The target is a DUF2845 domain-containing protein from Mucilaginibacter.

Target sequence: MKKYFFSTLMLLLVMASVASAQTKIDKYCQVLVGNNNYTLYLKKSSAKISFGDRKELFAPKDTTIFQQLKKVNSLTTETDVLNYMSQLGWSVVNIHAITNKWEVIYFKKEFDRSEFAQ

Starting minibinder: FLEELRSMLENVESEDDIEAAMDMVVNTEKTTVDRILASGLPGAEDLADAVYDIANRLLDFLINFAMEYQRLAEEEGEEGAARRMRERFRRLQ

Co-folded model of the target and the binder:
């Protein structure tokens, strides 16, 4: 009785550990940022966030995250974009210069898989 | 608008032409969204969201177009890269 109980308990602990390791998922987004050579005119934002084309691949159950993240679009400098996204828990993955003006910044954040429909 | 974008890419000669295309998409989207939201019409927010998404799809295309241009320019020079990108764009149409 106790021998099989101990083995069963150890198996359950192993299975729980494997399941727990699969409960996290990284999600990504992209922010296009305009870096105007005439910085004296930086009154209006050039930033624009994207969550990708396939909506099923970025489908949070709490849709208020979209309005929260889209507030990045009102920011006028790269540093403000970086700090705002960091404040929301997003980390920079890569920064890629596209042209003299345009750059793209890739961010990621770790979520519980249960926060997303897929 | 799409005809202007097509013409810019069919005739791309430098990275500056790709930058101008990206400027046009960003500015057109912002202007269009502002007009839609100012209209006060029912469904304006949904329509503005659709415009936002279309602009993102166009910008994703232009970003990839620019990155491929940069890669080719490093290997073949700017004029060679521009020629290759014009040929590639014609085949996509």
């Amino acid at each position: 009785m106790k021998k099989y109980f101990f083995s069963t308990l150890m198996l359950l602990l192993v299975m729980a550990s494997v399941a727990s390791a699969q409960t996290k998922i990284d999600k990504y987004c992209q922010v296009l940022v305009g870096n105007n050579n005439y910085t004296l005119y930086l009154k209006k934002s050039s930033a624009k966030i994207s969550f990708g084309d396939r909506k099923e691949l970025f489908a949070p159950k709490d849709t208020t995250i979209f309005q929260q993240l889209k507030k990045v679009n009102s920011l006028t400098t790269e540093t403000d974009v970086l700090n705002y996204m960091s404040q929301l828990g997003w980390s920079v993955v890569n920064i890629h210069a596209i042209t003299n003006k345009w750059e793209v910044i890739y961010f990621k954040k770790e979520f519980d898989r249960s926060e997303f429909a897929q | 608008f799409l005809e202007e974008l097509r013409s810019m890419l069919e005739n791309v000669e430098s990275e500056d032409d790709i930058e101008a295309a990206m400027d046009m998409v960003v500015n057109t989207e912002k202007t269009t969204v502002d007009r839609i939201l100012a209209s006060g019409l029912p469904g304006a927010e949904d329509l503005a969201d659709a415009v936002y998404d279309i602009a993102n799809r166009l910008l994703d295309f232009l970003i990839n177009f620019a990155m491929e241009y940069q890669r080719l320019a490093e290997e073949e020079g700017e004029e060679g890269a521009a020629r290759r990108m014009r040929e590639r764009f014609r085949r996509l149409q």

Every structure and every change in binding described here comes from computation, and none has been measured.

The first design makes the binder replacements E15D, D53K, I63L and N64D, and in the prediction it looks like a far worse binder than the start. It finds no reliable position on the target. Reversing the charge of binder D53 would spoil its salt bridge with target K55, but any of the replacements could contribute. The start remains the working design.

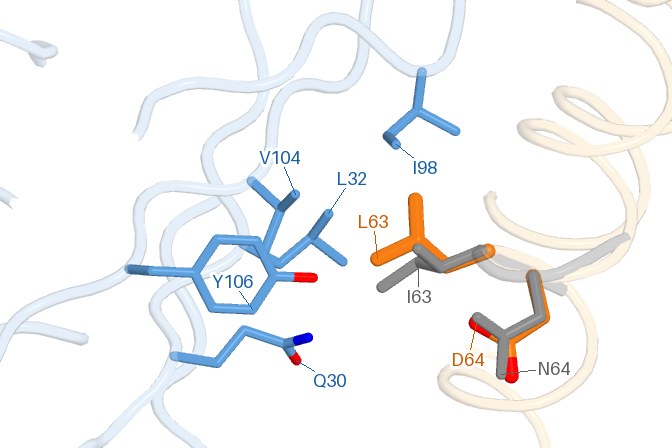
I63L and N64D, overlaid on the earlier pose near target L32, I98 and V104, with old side chains gray, new ones orange and target residues blue. Only one of the repeated predictions is pictured each time, with dashes for its possible hydrogen bonds; the text follows the consensus of the predictions, so the two can differ.

With E19M alone, the predicted interaction is severely undermined. The glutamate, on the binder's second helix, hydrogen bonds to target T99 and the backbone of N100 and K101. Methionine has similar reach but lacks the carboxylate, which may be why this design has no convincing binding mode.

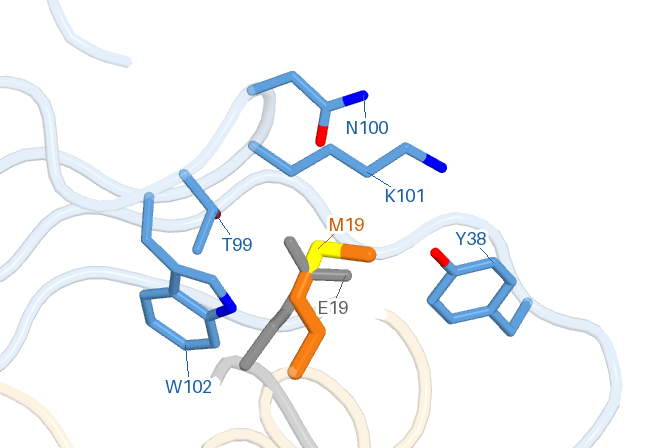
E19M beside target T99, N100, K101 and W102.

Combining M22Y, K30L, N56E and M67L gives a design expected to bind far more loosely, its placement uncertain. Binder M22 normally nestles among target L32, I98 and W102. A rigid tyrosine might fit poorly there, though its effect can't be separated from the others.

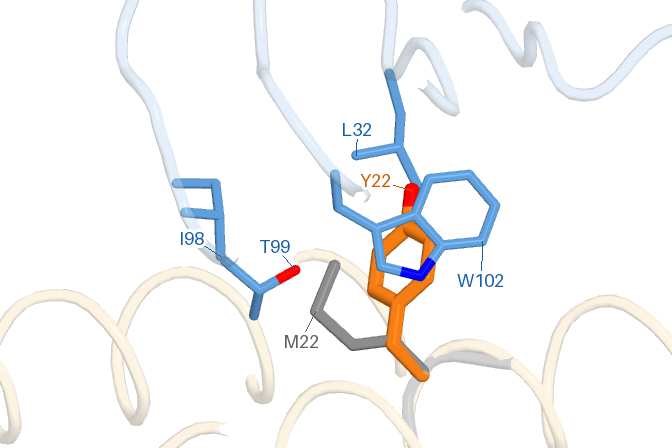
M22Y, overlaid on the earlier pose, with target L32, I98 and W102.

The Q70R variant, on the third helix, looks like a better binder in the model. Glutamine hydrogen bonds to the backbone of target A97 and I98. Arginine keeps the I98 bond and also lies against T99, so its longer side chain plausibly covers more of this loop. Q70R joins the working design.

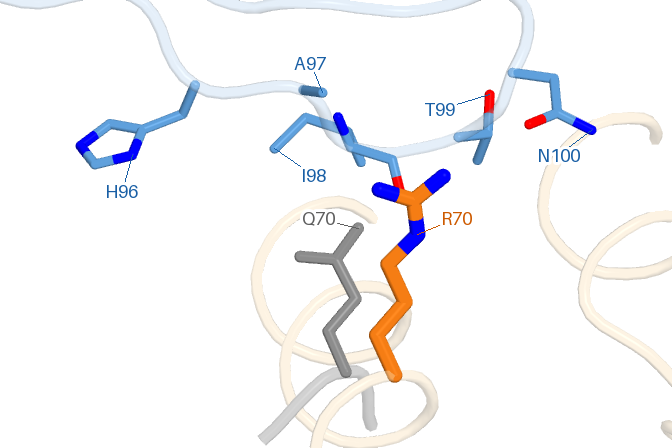
Q70R alongside target A97, I98 and T99.

E29K, on the second helix, undermines the computed interaction. Glutamate rests against target K48, whereas lysine only grazes it, probably because the like charges repel. Binder D60 picks up a salt bridge to K48, but binder Y52 loses its hold on target K48 and I49. E29 stays.

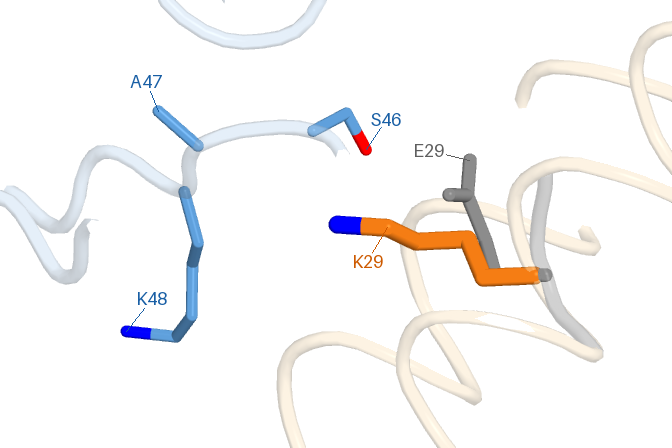
E29K near target S46, A47 and K48, with the old binder overlaid on the new pose.

With Y52L, on the third helix, the design is predicted to bind more loosely. Tyrosine lies against target K48 and K70 and hydrogen bonds to N73 and the I49 backbone. Leucine, shorter and without a hydroxyl, merely brushes the lysines. New hydrogen bonds from binder K30 apparently don't make up the difference.

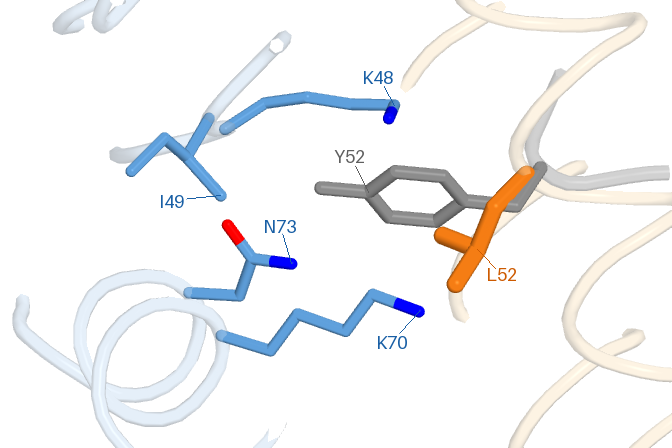
Y52L among target K48, I49, K70 and N73.

The E15N, E19D, Y52N and R70Y variant is modelled as a far worse binder. Binder N15 gains hydrogen bonds to target N100, but the shorter D19 no longer reaches the target's K101 backbone. Binder N52 is left with only a bond to target K48, and Y70 gives up the bond to target I98. These losses may add up, although none is isolated here.

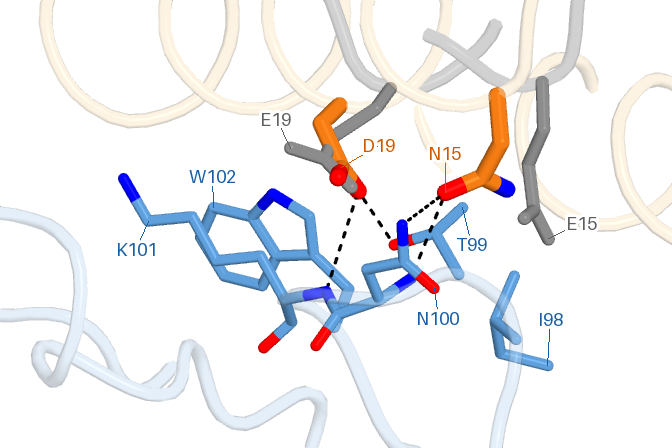
E19D and E15N beside target T99, N100 and K101.

N56A weakens the predicted interaction. This third-helix asparagine hydrogen bonds to target K48, which alanine hardly reaches. Losing that polar link is the likely cost, and the working design keeps N56.

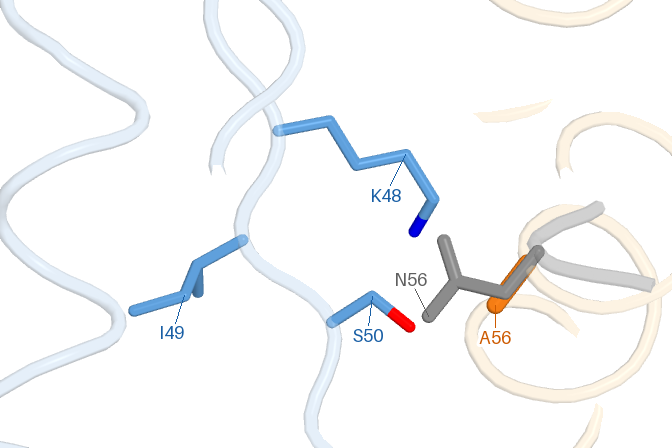
N56A near target K48, I49 and S50.

As for E19H, the design is expected to bind far more loosely. Histidine touches target K101 and hydrogen bonds to W102, but drops glutamate's bonds to T99 and the K101 backbone. Nearby, binder D23 loses its salt bridge to target K101 and its bond to W102, and binder M22 leaves target I98. Together with E19M, this suggests that the loop favors a carboxylate here.

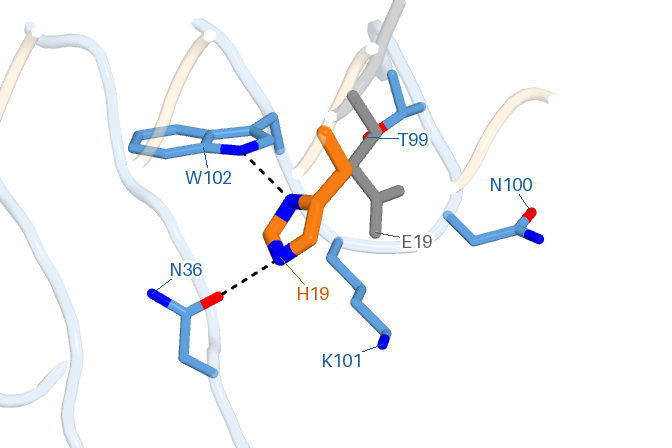
E19H with target T99, N100, K101 and W102.

The I63N variant looks like a much poorer binder in the prediction. Isoleucine projects from the third helix onto target I98 and V104. Asparagine still touches I98 but loses V104, and it probably pays a penalty for putting a polar amide against a greasy patch.

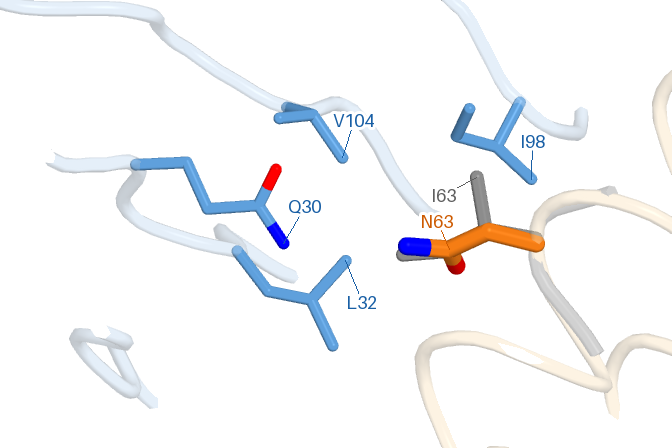
I63N facing target Q30, L32, I98 and V104.

Together, D23P, Y52F, N56V and R57F badly undermine the modelled interaction, leaving no dependable pose. They remove polar groups that engage target K101, W102, N73, K48 and D53. Proline may also distort the second helix, but the blame can't be assigned to one replacement.

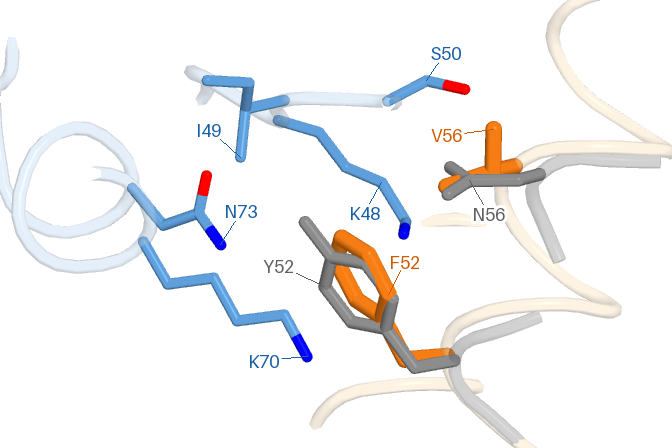
Y52F and N56V, overlaid on the earlier pose, near target K48, I49, S50 and N73.

A design carrying E15L, K30N, I63L and R70F is predicted to hold the target far more loosely. Phenylalanine can't reproduce the hydrogen bond from binder R70 to the target's I98 backbone. Without a trustworthy placement, though, there are no new contacts to explain the drop.

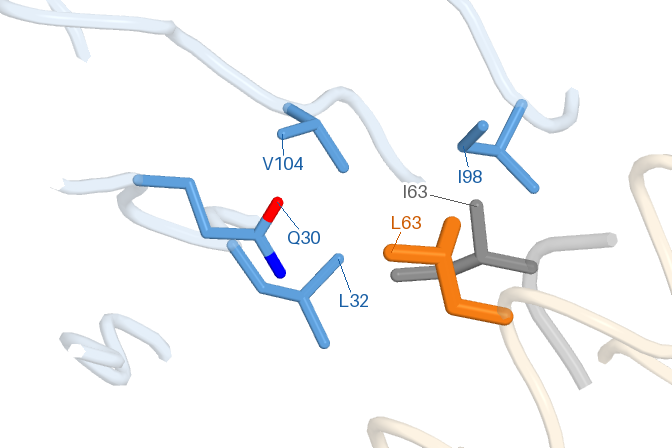
I63L beside target Q30, L32, I98 and V104.

The K30D, Y52F, R57P and L59R variant comes out as a better predicted binder. Where binder K30 only skims the target, D30 forms a salt bridge with target K48 and hydrogen bonds to the side chain and backbone of S46. Binder F52 trades tyrosine's hydrogen bonds for packing against target I49, P57 abandons the salt bridge with target D53, and R59 keeps contact with target K48 but not L32.

Elsewhere, binder N27 now bonds to target S45 and binder D34 pairs with target K43, while binder N56 releases target K48. A better match between the second helix and this lysine-rich loop may outweigh the losses, though no single replacement can take the credit. All four enter the working design.

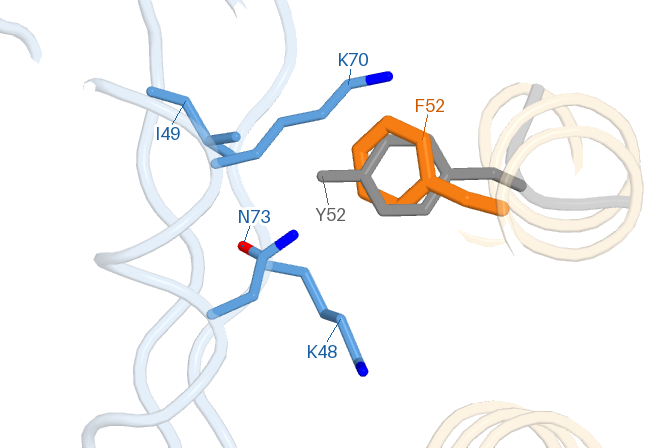
Y52F among target K48, I49, K70 and N73.

With D34Y, the computed interaction is greatly weakened. Aspartate's salt bridge to target K43 disappears, and tyrosine finds no lasting partner. Binder N27, E29 and D30 also lose bonds to target S45, K48 and the S46 backbone, respectively, suggesting that D34 helps hold this whole stretch of helix in place.

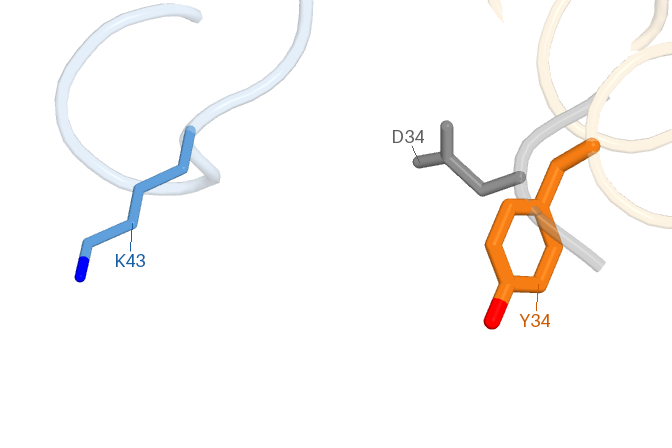
D34Y and target K43.

Next come E19H, N56T, I63Q and M67S, and the design is expected to bind far more loosely, with no clear docking position. E19H is already damaging alone in an earlier design. Making binder positions 63 and 67 polar may also erode the packing around target I98.

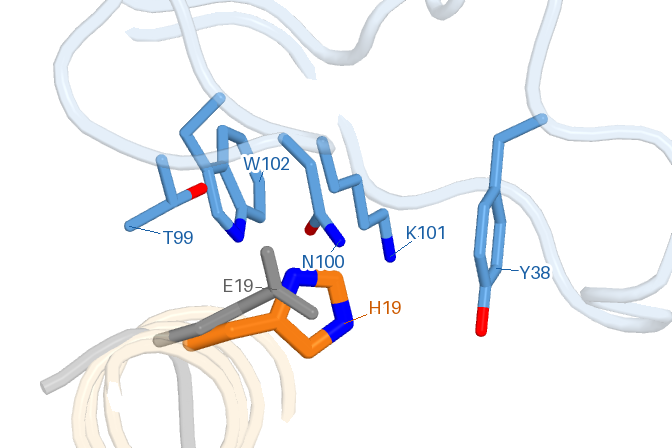
E19H near target Y38, T99, K101 and W102.

The F52L variant looks like a better binder in the model, and it becomes the working design. Phenylalanine leans on target I49, while leucine settles against K48. Binder E29 loses its salt bridge to that lysine, so the contacts don't fully explain the gain. Leucine's earlier setback may reflect context: there it replaces a hydrogen-bonding tyrosine, before D30 and R59 are present.

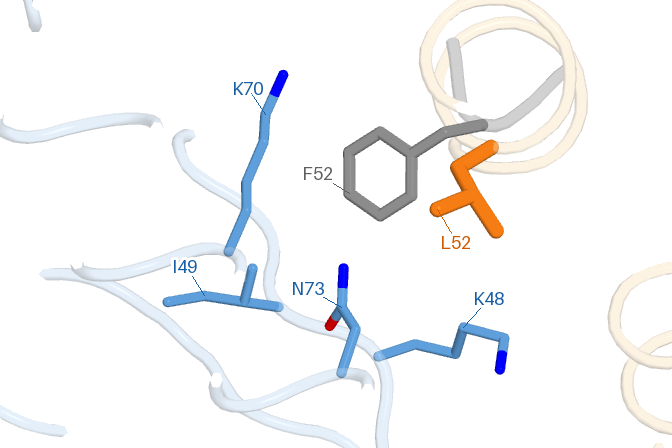
F52L beside target K48 and I49.

R59F, on the third helix, sharply undermines the predicted interaction. Phenylalanine keeps arginine's contact with target K48 and adds L32, and binder E29 regains its salt bridge. However, binder L52 comes away from target K48, and binder N56 loses a hydrogen bond to target S50. The rigid ring may be displacing its neighbors, and R59 stays.

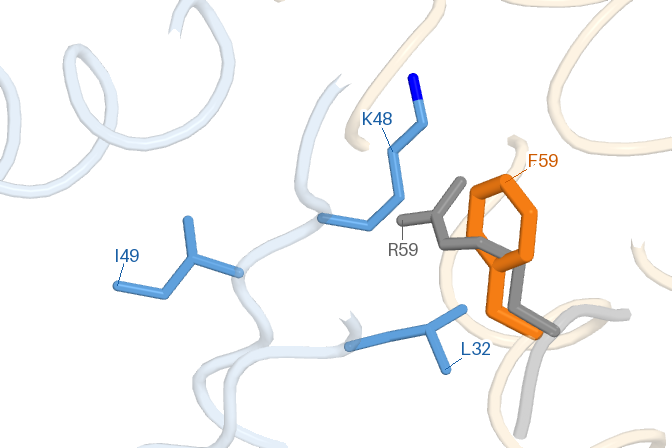
R59F with target L32, K48 and I49.

The best design overall carries K30D, Y52L, R57P, L59R and Q70R. It has a confidently modelled interface and is predicted to bind far better than the start.

Final sequence: FLEELRSMLENVESEDDIEAAMDMVVNTEDTTVDRILASGLPGAEDLADAVLDIANPLRDFLINFAMEYRRLAEEEGEEGAARRMRERFRRLQ

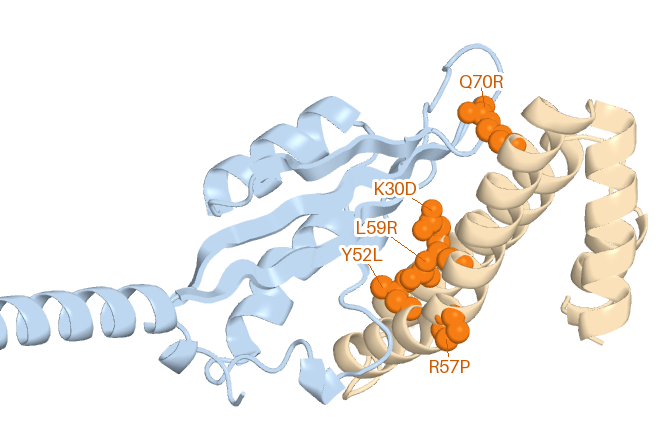
The final complex, with the target pale blue, the binder pale orange and side chains that differ from the start as orange spheres.

The predictions favor a binder whose second helix offers acids to the target's lysines and loop backbones. Binder E19 and D23 engage the target from T99 to W102, while binder D30 and D34, joined by the neutral N27, engage it from K43 to K48. They also favor a hydrophobic center, with binder M22, V26, I63 and M67 covering target L32, I98, W102 and V104. On the third helix, the preferred side chains are a hydrogen-bonding asparagine at 56, arginines at 59 and 70 and, in the final context, leucine over phenylalanine at 52.

The binder replacements to avoid, by these predictions, are methionine or histidine at 19, lysine at 29, tyrosine at 34, alanine at 56, phenylalanine at 59 and a polar side chain at 63. Several of these make new contacts and still fare worse, so it pays to check what the neighboring residues lose.